# Designing a nanobody against a Myb-like domain protein

Our target is a Myb-like domain-containing protein from the seagrass Zostera marina, possibly a single domain of it.

Target sequence: MSRFTRSRIIPDWSLHEMLTLILEIDAVYDEHGSNTISSHQKWNIIADHLIALNICRNSFQCRGKWDSLLFEYRVIKDWESRSRYQTASTSRSNGDDSYWCLKADKRKDLKLPIEFNRELFGLIEGFVIKRSSKPKIT

The binder is a nanobody, numbered sequentially along its chain rather than by an antibody scheme.

Starting sequence: QVQLQESGGGLVQPGGSLRLSCAASGSSRIIYEMGWYRQAPGKQRELVAAITIIGKIDYADSVKGRFTISRDNAKNTVYLQMNSLKPEDTAVYYCTAREYRGKPLYWGQGTQVTVSS

Backbone model:
């Protein structure tokens, strides 16, 4: 049985790969949002779609990367919410405390992700907002 | 049904500049590609510029170096900065959009751009 991850150094996801992953997650969850298939089946479909686009990542790698991106997104999102309320009360200029304006050493000191792409953040936010507006109980 | 609202057309002298804008609304899916086509009288519609949400850009050869396409993904809005305009740029300019993995290309109503002395 051949092993999928034979190399001990697996390349980090490029920005293109990460953006494409989120596009595929969004598309597959839109198509199967009524829970017509299992989560396991959704991730197999996502991985198959990426392979067809020459992004050779298996379903475990795709899900693991998504979990990591979503965690960092939530850390940044929480910071943006708290910092906006504090900045508004002190009447400082808008955006000075924004994550996107912080230098890497300040991000590290605040225990924020050191690097995160703004377009990637926007795609993840769109996914999260779209799916948080539907109550579970009907 | 994606709806496209264009603005920014008009009359300008040769060598002048115009900036077109187009906002998309009404989509429940990610709008993957936005762009501009144009149609001069008696000619077929032709691509001017297109940009994807992941930043891939395509320009017609006739506008390279003079036109710049850009996009605000949060607003689903595409822009076309048109510099060094020539009489041959005179056309109706149509905004376009395509949803991710969607089949139809959606079209705006068009905005007239006229380059004349």
């Amino acid at each position: 049985m051949s092993r999928f991850t034979r190399s001990r150094i697996i390349p980090d996801w490029s920005l293109h790969e990460m953006l494409t992953l989120i596009l595929e997650i969004d598309a597959v969850y839109d198509e199967h949002g009524s829970n017509t298939i299992s989560s396991h089946q959704k991730w197999n479909i996502i991985a198959d779609h990426l392979i067809a686009l020459n992004i050779c990542r298996n379903s475990f790698q795709c899900r693991g990367k998504w979990d990591s991106l979503l965690f960092e997104y939530r850390v940044i999102k929480d910071w943006e919410s708290r910092s906006r309320y504090q900045t508004a009360s002190t009447s400082r200029s808008n955006g000075d405390d924004s994550y996107w304006c912080l230098k890497a050493d300040k991000r590290k000191d605040l225990k924020l992700p050191i690097e995160f792409n703004r377009e990637l953040f926007g795609l993840i936010e769109g996914f999260v907002i779209k799916r948080s507006s539907k109550p579970k109980i009907t | 049904q994606v709806q496209l609202q264009e603005s920014g057309g008009g009359l300008v002298q040769p060598g002048g500049s115009l900036r077109l804008s187009c906002a998309a609304s009404g989509s429940s899916r990610i709008i993957y590609e936005m762009g501009w086509y144009r149609q001069a009288p008696g000619k077929q519609r032709e691509l001017v510029a297109a940009i994807t949400i992941i930043g891939k850009i395509d320009y017609a050869d006739s506008v390279k170096g003079r036109f710049t396409i850009s996009r605000d993904n949060a607003k689903n809005t595409v822009y076309l900065q048109m510099n060094s305009l020539k009489p041959e740029d005179t056309a109706v300019y149509y905004c376009t959009a395509r949803e991710y993995r969607g089949k139809p290309l959606y079209w705006g109503q068009g905005t007239q751009v006229t380059v004349s002395s």

The target's site is helical. It includes hydrophobic Leu19, Leu23 and Leu123, acidic Glu24, Asp26, Asp30 and Glu119, and the side chains of His16 and Lys130. Every structure and binding change here is computed, not measured. Each mutant is made from, and compared with, the best design so far, which we call the parent sequence.

## Mutant 1: R29K

The binder's Arg29, in CDR1, only grazes the target's Asp30 and Lys130. Would you expect R29K to loosen the predicted hold?

Result: Yes, the predicted hold loosens greatly, and no reliable binding pose emerges. Lysine keeps the charge, and such slight starting contacts do not explain the loss.

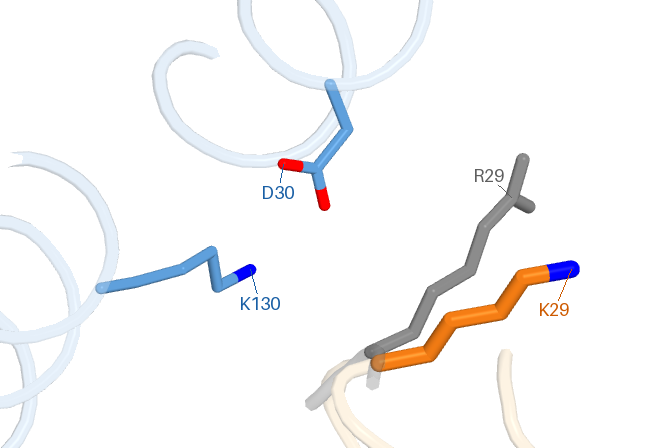
R29K beside the target's Asp30 and Lys130, with the old side chain gray, the new one orange and target residues blue. Throughout, dashed lines are the polar contacts of just the one model drawn; some don't hold up in repeat predictions, and the text doesn't count them.

## Mutant 2: Y100K

Tyr100, in the binder's CDR3, lies against the target's Leu23, Glu24 and Ala27 and hydrogen-bonds to Glu24. True or false: with Y100K, predicted binding falls below that of the parent sequence.

Result: True, it is predicted to bind far less well and cannot be placed with confidence. A positive charge might seem to suit Glu24, but a flexible lysine probably cannot replace the ring's broad packing surface.

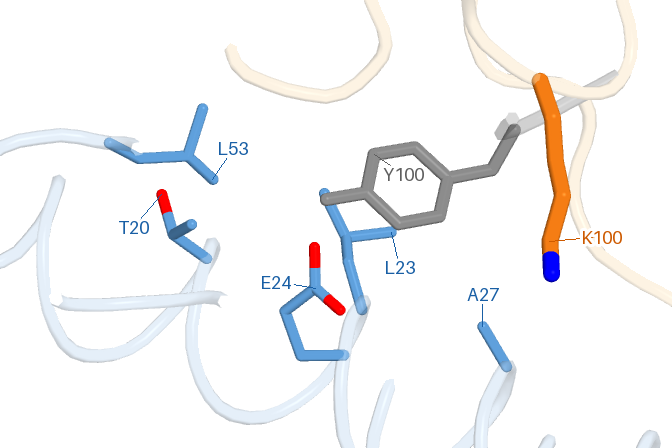
Y100K with the target's Leu23, Glu24 and Ala27.

## Mutant 3: I53Y

The binder's Ile53, in CDR2, rests on the target's Leu23 and Leu123. Which direction does predicted binding move with I53Y?

Result: Sharply downward, leaving the pose uncertain. The space by these two leucines may be too tight for an aromatic ring.

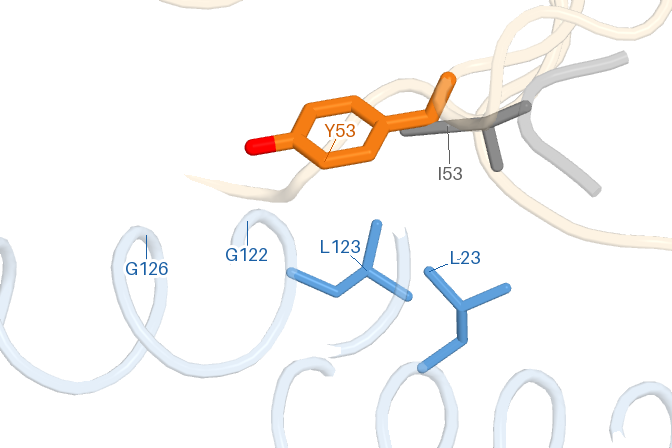
I53Y near the target's Leu23, Gly122 and Leu123.

## Mutant 4: I53V, I54L and P104E

In the binder, Ile53 touches the target's Leu23 and Leu123, Ile54 touches Leu19, and Pro104 in CDR3 makes no lasting contact. Do I53V, I54L and P104E together help or hurt?

Result: They help predicted binding, and this mutant becomes the parent sequence. Val53 keeps both leucine contacts, Leu54 spans the target's His16, Leu19 and Leu23, and Glu104 makes no lasting contact either. In CDR1, Ser28 gains a hydrogen bond to the target's Asp30, while Arg29 packs against it and forms a salt bridge. The wider packing may contribute, but no single mutation can take the credit.

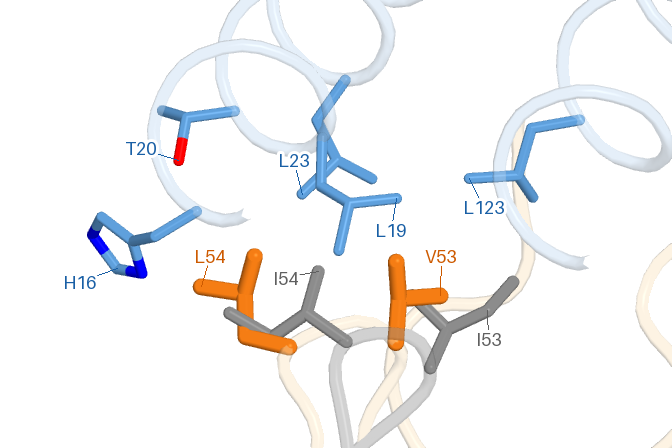
I53V and I54L with the target's His16, Leu19, Leu23 and Leu123.

## Mutant 5: Y100D

The binder's Tyr100 still covers the target's Leu23, Glu24 and Ala27, hydrogen-bonding to Glu24. How would you characterise the outcome of Y100D?

Result: Severely impaired binding is predicted, with no dependable pose. Aspartate probably gives up the ring's packing while bringing a negative charge close to Glu24.

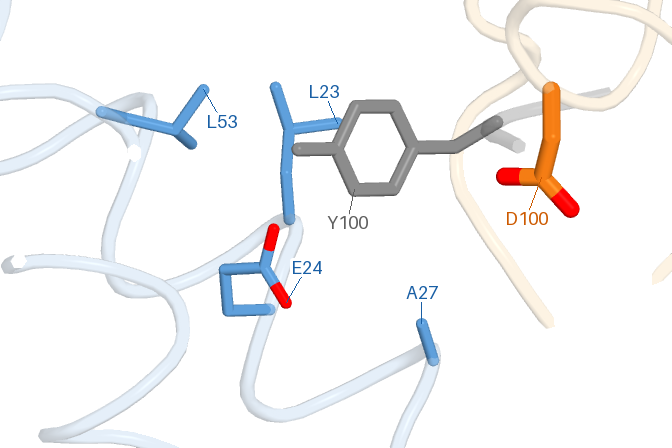
Y100D with the target's Leu23, Glu24 and Ala27.

## Mutant 6: R101S

Arg101, in the binder's CDR3, forms a salt bridge with the target's Glu24. Would you expect R101S to loosen the modelled grip?

Result: Yes, the modelled grip is much looser. Ser101 makes no stable contact, and the binder's Arg29 also loses a salt bridge to the target's Glu31. Short and uncharged, serine presumably cannot stand in as Glu24's partner.

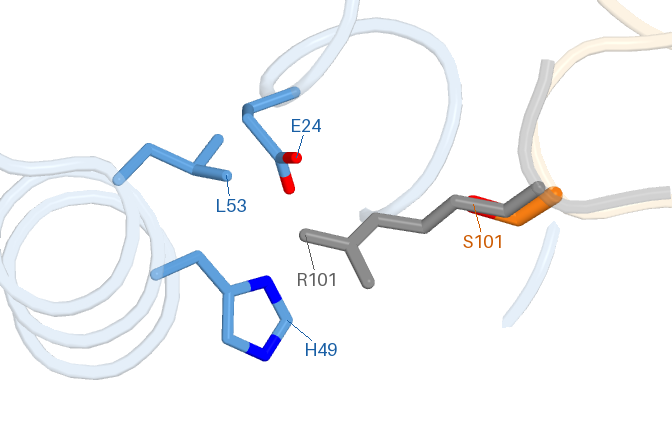
R101S with the target's Glu24, His49 and Leu53.

## Mutant 7: V53H

The binder's Val53 sits against the target's Leu23 and Leu123. True or false: with V53H, the binder is predicted to fall behind the parent sequence.

Result: True, it falls far behind in the prediction and finds no convincing pose. Both histidine and tyrosine now fare badly here, suggesting that this greasy spot prefers a compact aliphatic side chain.

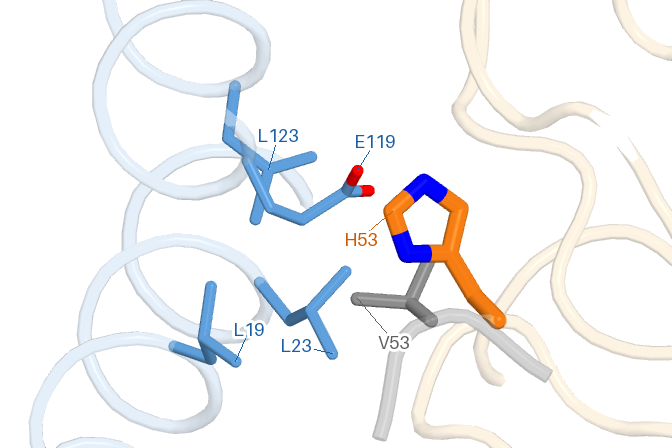
V53H among the target's Leu19, Leu23, Glu119 and Leu123.

## Mutant 8: R29F, Y32L and V53Y

The binder's Arg29 packs against the target's Ala27 and Asp30 and forms salt bridges to Asp30 and Glu31. Tyr32, in CDR1, touches the target's Leu23, and Val53 touches Leu23 and Leu123. Which way does computed binding move with R29F, Y32L and V53Y?

Result: Steeply downward, without a trustworthy pose. Phenylalanine cannot form salt bridges, and tyrosine at 53 has already fared poorly alone. Either could be responsible, so Y32L cannot be judged.

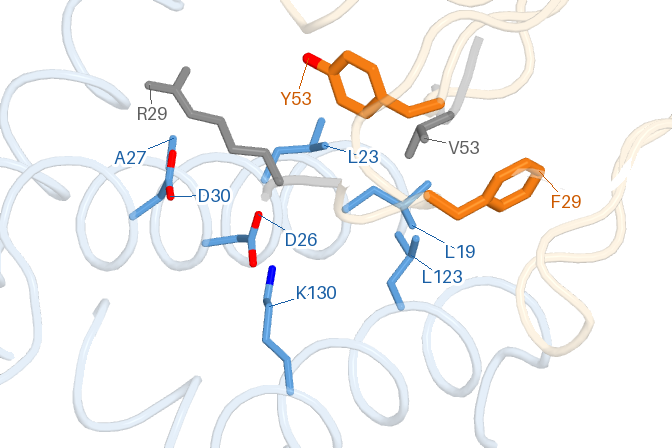
R29F and V53Y with the target's Leu23, Ala27, Asp30 and Leu123.

## Mutant 9: I30D, L54F and Y100N

Ile30, in the binder's CDR1, nestles among the target's Ile22, Leu23, Asp26 and Leu123, and its backbone hydrogen-bonds to Asp26. Leu54 covers the target's His16, Leu19 and Leu23, while Tyr100 meets Leu23, Glu24 and Ala27. Do I30D, L54F and Y100N help or hurt?

Result: They hurt predicted binding badly, and the pose is unresolved. A charge in Ile30's largely hydrophobic niche and the loss of Tyr100's ring are both plausible causes, though we cannot separate the three mutations.

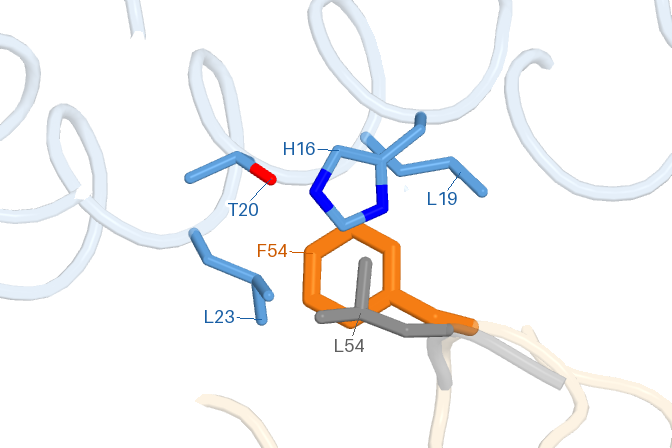
L54F with the target's His16, Leu19, Thr20 and Leu23.

## Mutant 10: L54V

The binder's Leu54 reaches the target's His16, Leu19 and Leu23. How would you characterise the outcome of L54V?

Result: Predicted binding is strongly impaired. Val54 keeps only the contact with Leu19. It is just as nonpolar in character, so its shorter reach is the likely problem.

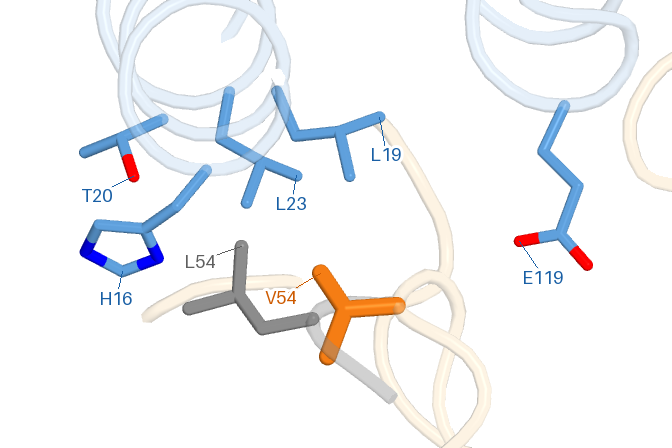
L54V with the target's His16, Leu19 and Leu23.

## Mutant 11: Y32R, V53W and Y100L

The binder's Tyr32, Val53 and Tyr100 all touch the target's Leu23. Val53 also meets Leu123, and Tyr100 meets Glu24 and Ala27. Would you expect Y32R, V53W and Y100L to weaken the predicted hold?

Result: Yes, the predicted hold is far weaker, and no credible placement is found. Tryptophan is larger than either ring already tried at 53, but any of these mutations could disrupt the packing around Leu23.

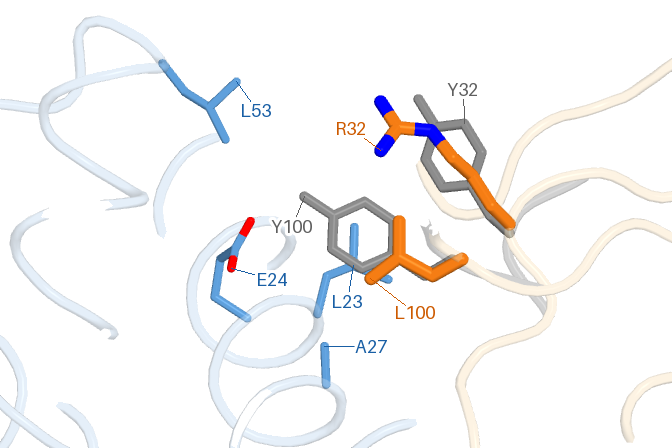
Y32R and Y100L with the target's Leu23, Glu24 and Ala27.

## Mutant 12: L54Q

We return to the binder's Leu54, lying across the target's His16, Leu19 and Leu23. True or false: with L54Q, predicted binding drops below that of the parent sequence.

Result: False; it is predicted to bind about as well, and the parent sequence stays. Gln54 gives up the two leucines but still packs against His16 and adds a hydrogen bond to the target's Thr20. That bond may offset the lost packing. Together with valine, this suggests that reach matters more here than hydrophobicity.

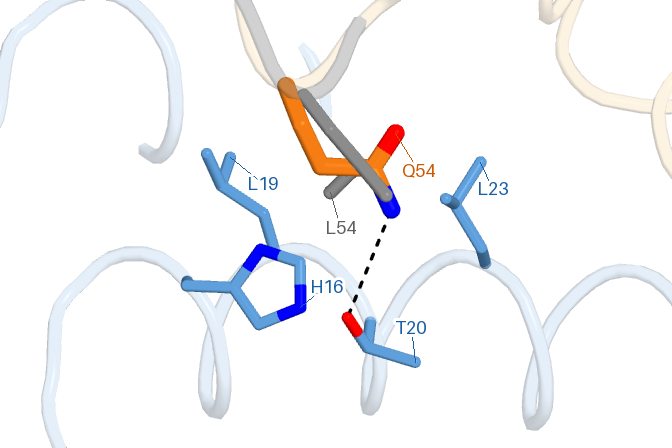
L54Q with the target's His16, Leu19, Thr20 and Leu23.

## Mutant 13: E99P

Glu99, in the binder's CDR3, has no persistent contact with the target. Which direction does predicted binding move with E99P?

Result: Upward, and this mutant becomes the parent sequence. Pro99 makes no persistent contact either, and the binder's Arg29 loses its salt bridge to the target's Glu31, so contacts do not explain the gain. Proline may stiffen the loop carrying Tyr100 and Arg101, or removing a negative charge may suit this acidic site.

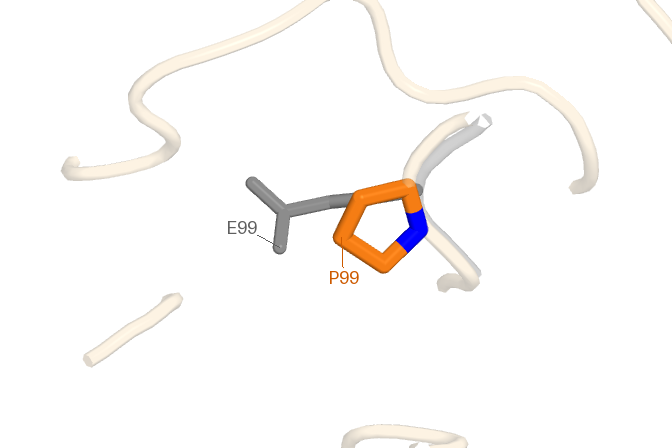
E99P, with no target residue close enough to be drawn.

## Mutant 14: S28T, R29F and L54T

The binder's Ser28 hydrogen-bonds to the target's Asp30 and, through its backbone, to Lys130. Arg29 contacts the target's Ala27 and forms a salt bridge with Asp30, while Leu54 covers His16, Leu19 and Leu23. Do S28T, R29F and L54T help or hurt?

Result: They hurt predicted binding greatly, and the binder has no well-defined position. Phe29 cannot keep the salt bridge, and Thr54 is short like valine. Both are suspects, though neither is tested alone.

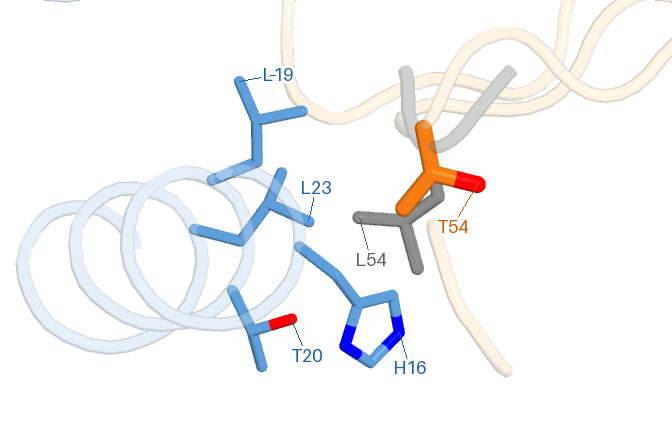
L54T with the target's His16, Leu19, Thr20 and Leu23.

## Mutant 15: S28N, Y32R and Y100K

In the binder, Ser28 bonds to the target's Asp30 and Lys130, Tyr32 leans on Leu23, and Tyr100 packs against Leu23 and Glu24, hydrogen-bonding to the latter. How would you characterise the outcome of S28N, Y32R and Y100K?

Result: Heavily impaired binding is predicted. Arg32 packs against Leu23 and hydrogen-bonds to its backbone, but Asn28 only brushes Lys130 and Lys100 only brushes Asp30. The binder's Arg29 and Ile30 also lose the target's Ala27 and Ile22, respectively. Y100K, damaging alone in an earlier parent sequence, may account for much of this.

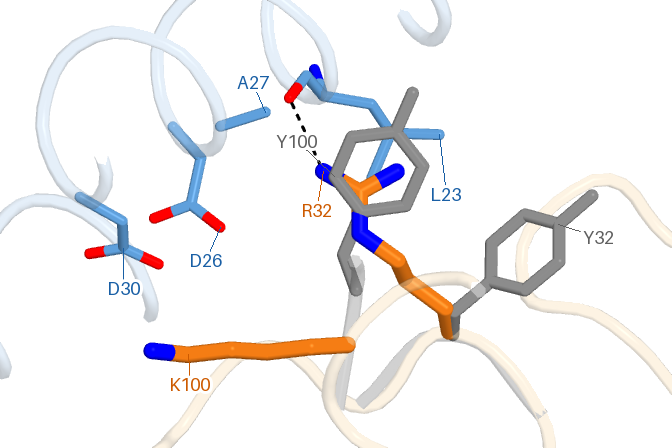
Y32R and Y100K with the target's Leu23, Asp26, Ala27 and Asp30.

## Mutant 16: S27G, L54M and Y100F

Ser27, in the binder's CDR1, skims the target's Lys130. Leu54 spans the target's His16, Leu19 and Leu23, and Tyr100 packs against Leu23 and Glu24, with a hydrogen bond to Glu24. Would you expect S27G, L54M and Y100F to loosen the predicted hold?

Result: Yes, the predicted hold loosens, though less drastically than in the other losses. Gly27 still skims Lys130, Met54 shifts to Leu19 and Thr20, and Phe100 keeps the packing without the hydrogen bond. The binder's Arg29 gains a salt bridge to the target's Asp26 but nears its like-charged Arg131. The binder's Ser28 loses both hydrogen bonds, and its Asn73 leaves the target's Leu123. Keeping a ring at 100 may limit the damage, but the effects are entangled.

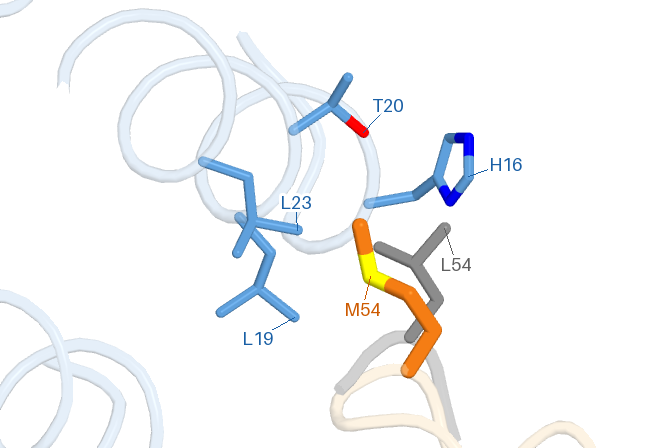
L54M with the target's His16, Leu19, Thr20 and Leu23.

## The best design and what the target wants

Mutant 13 is the best design, carrying I53V, I54L, E99P and P104E. It is predicted to bind far better than the starting nanobody, with a confidently modelled interface.

Final sequence: QVQLQESGGGLVQPGGSLRLSCAASGSSRIIYEMGWYRQAPGKQRELVAAITVLGKIDYADSVKGRFTISRDNAKNTVYLQMNSLKPEDTAVYYCTARPYRGKELYWGQGTQVTVSS

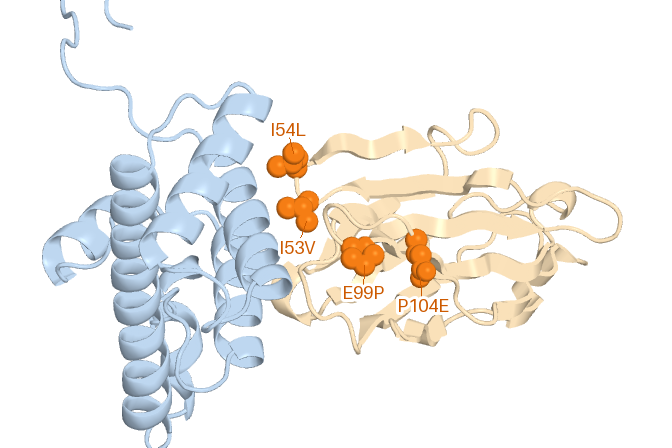
The final complex, with the target pale blue, the binder pale orange and side chains that differ from the start as orange spheres.

The predictions favor a hydrophobic centre built around the target's Leu23, which the binder's Ile30, Tyr32, Val53, Leu54 and Tyr100 all touch. Binder position 53 appears to need a compact aliphatic side chain, and 54 one that reaches the target's His16, as leucine and glutamine do. Position 100 does best with tyrosine, which offers both a ring and a hydrogen bond. Ile30 and Tyr32 are never changed alone, so their requirements are less certain.

Around that centre, the predictions favor partners for the target's acids: the binder's Arg101 for Glu24, Ser28 and Arg29 for Asp30, and framework Asn73 for Glu119. They also favor proline at 99, which makes no steady contact itself. They argue against rings at 53, valine at 54, charged residues at 100, and replacing Arg29 with lysine or Arg101 with serine.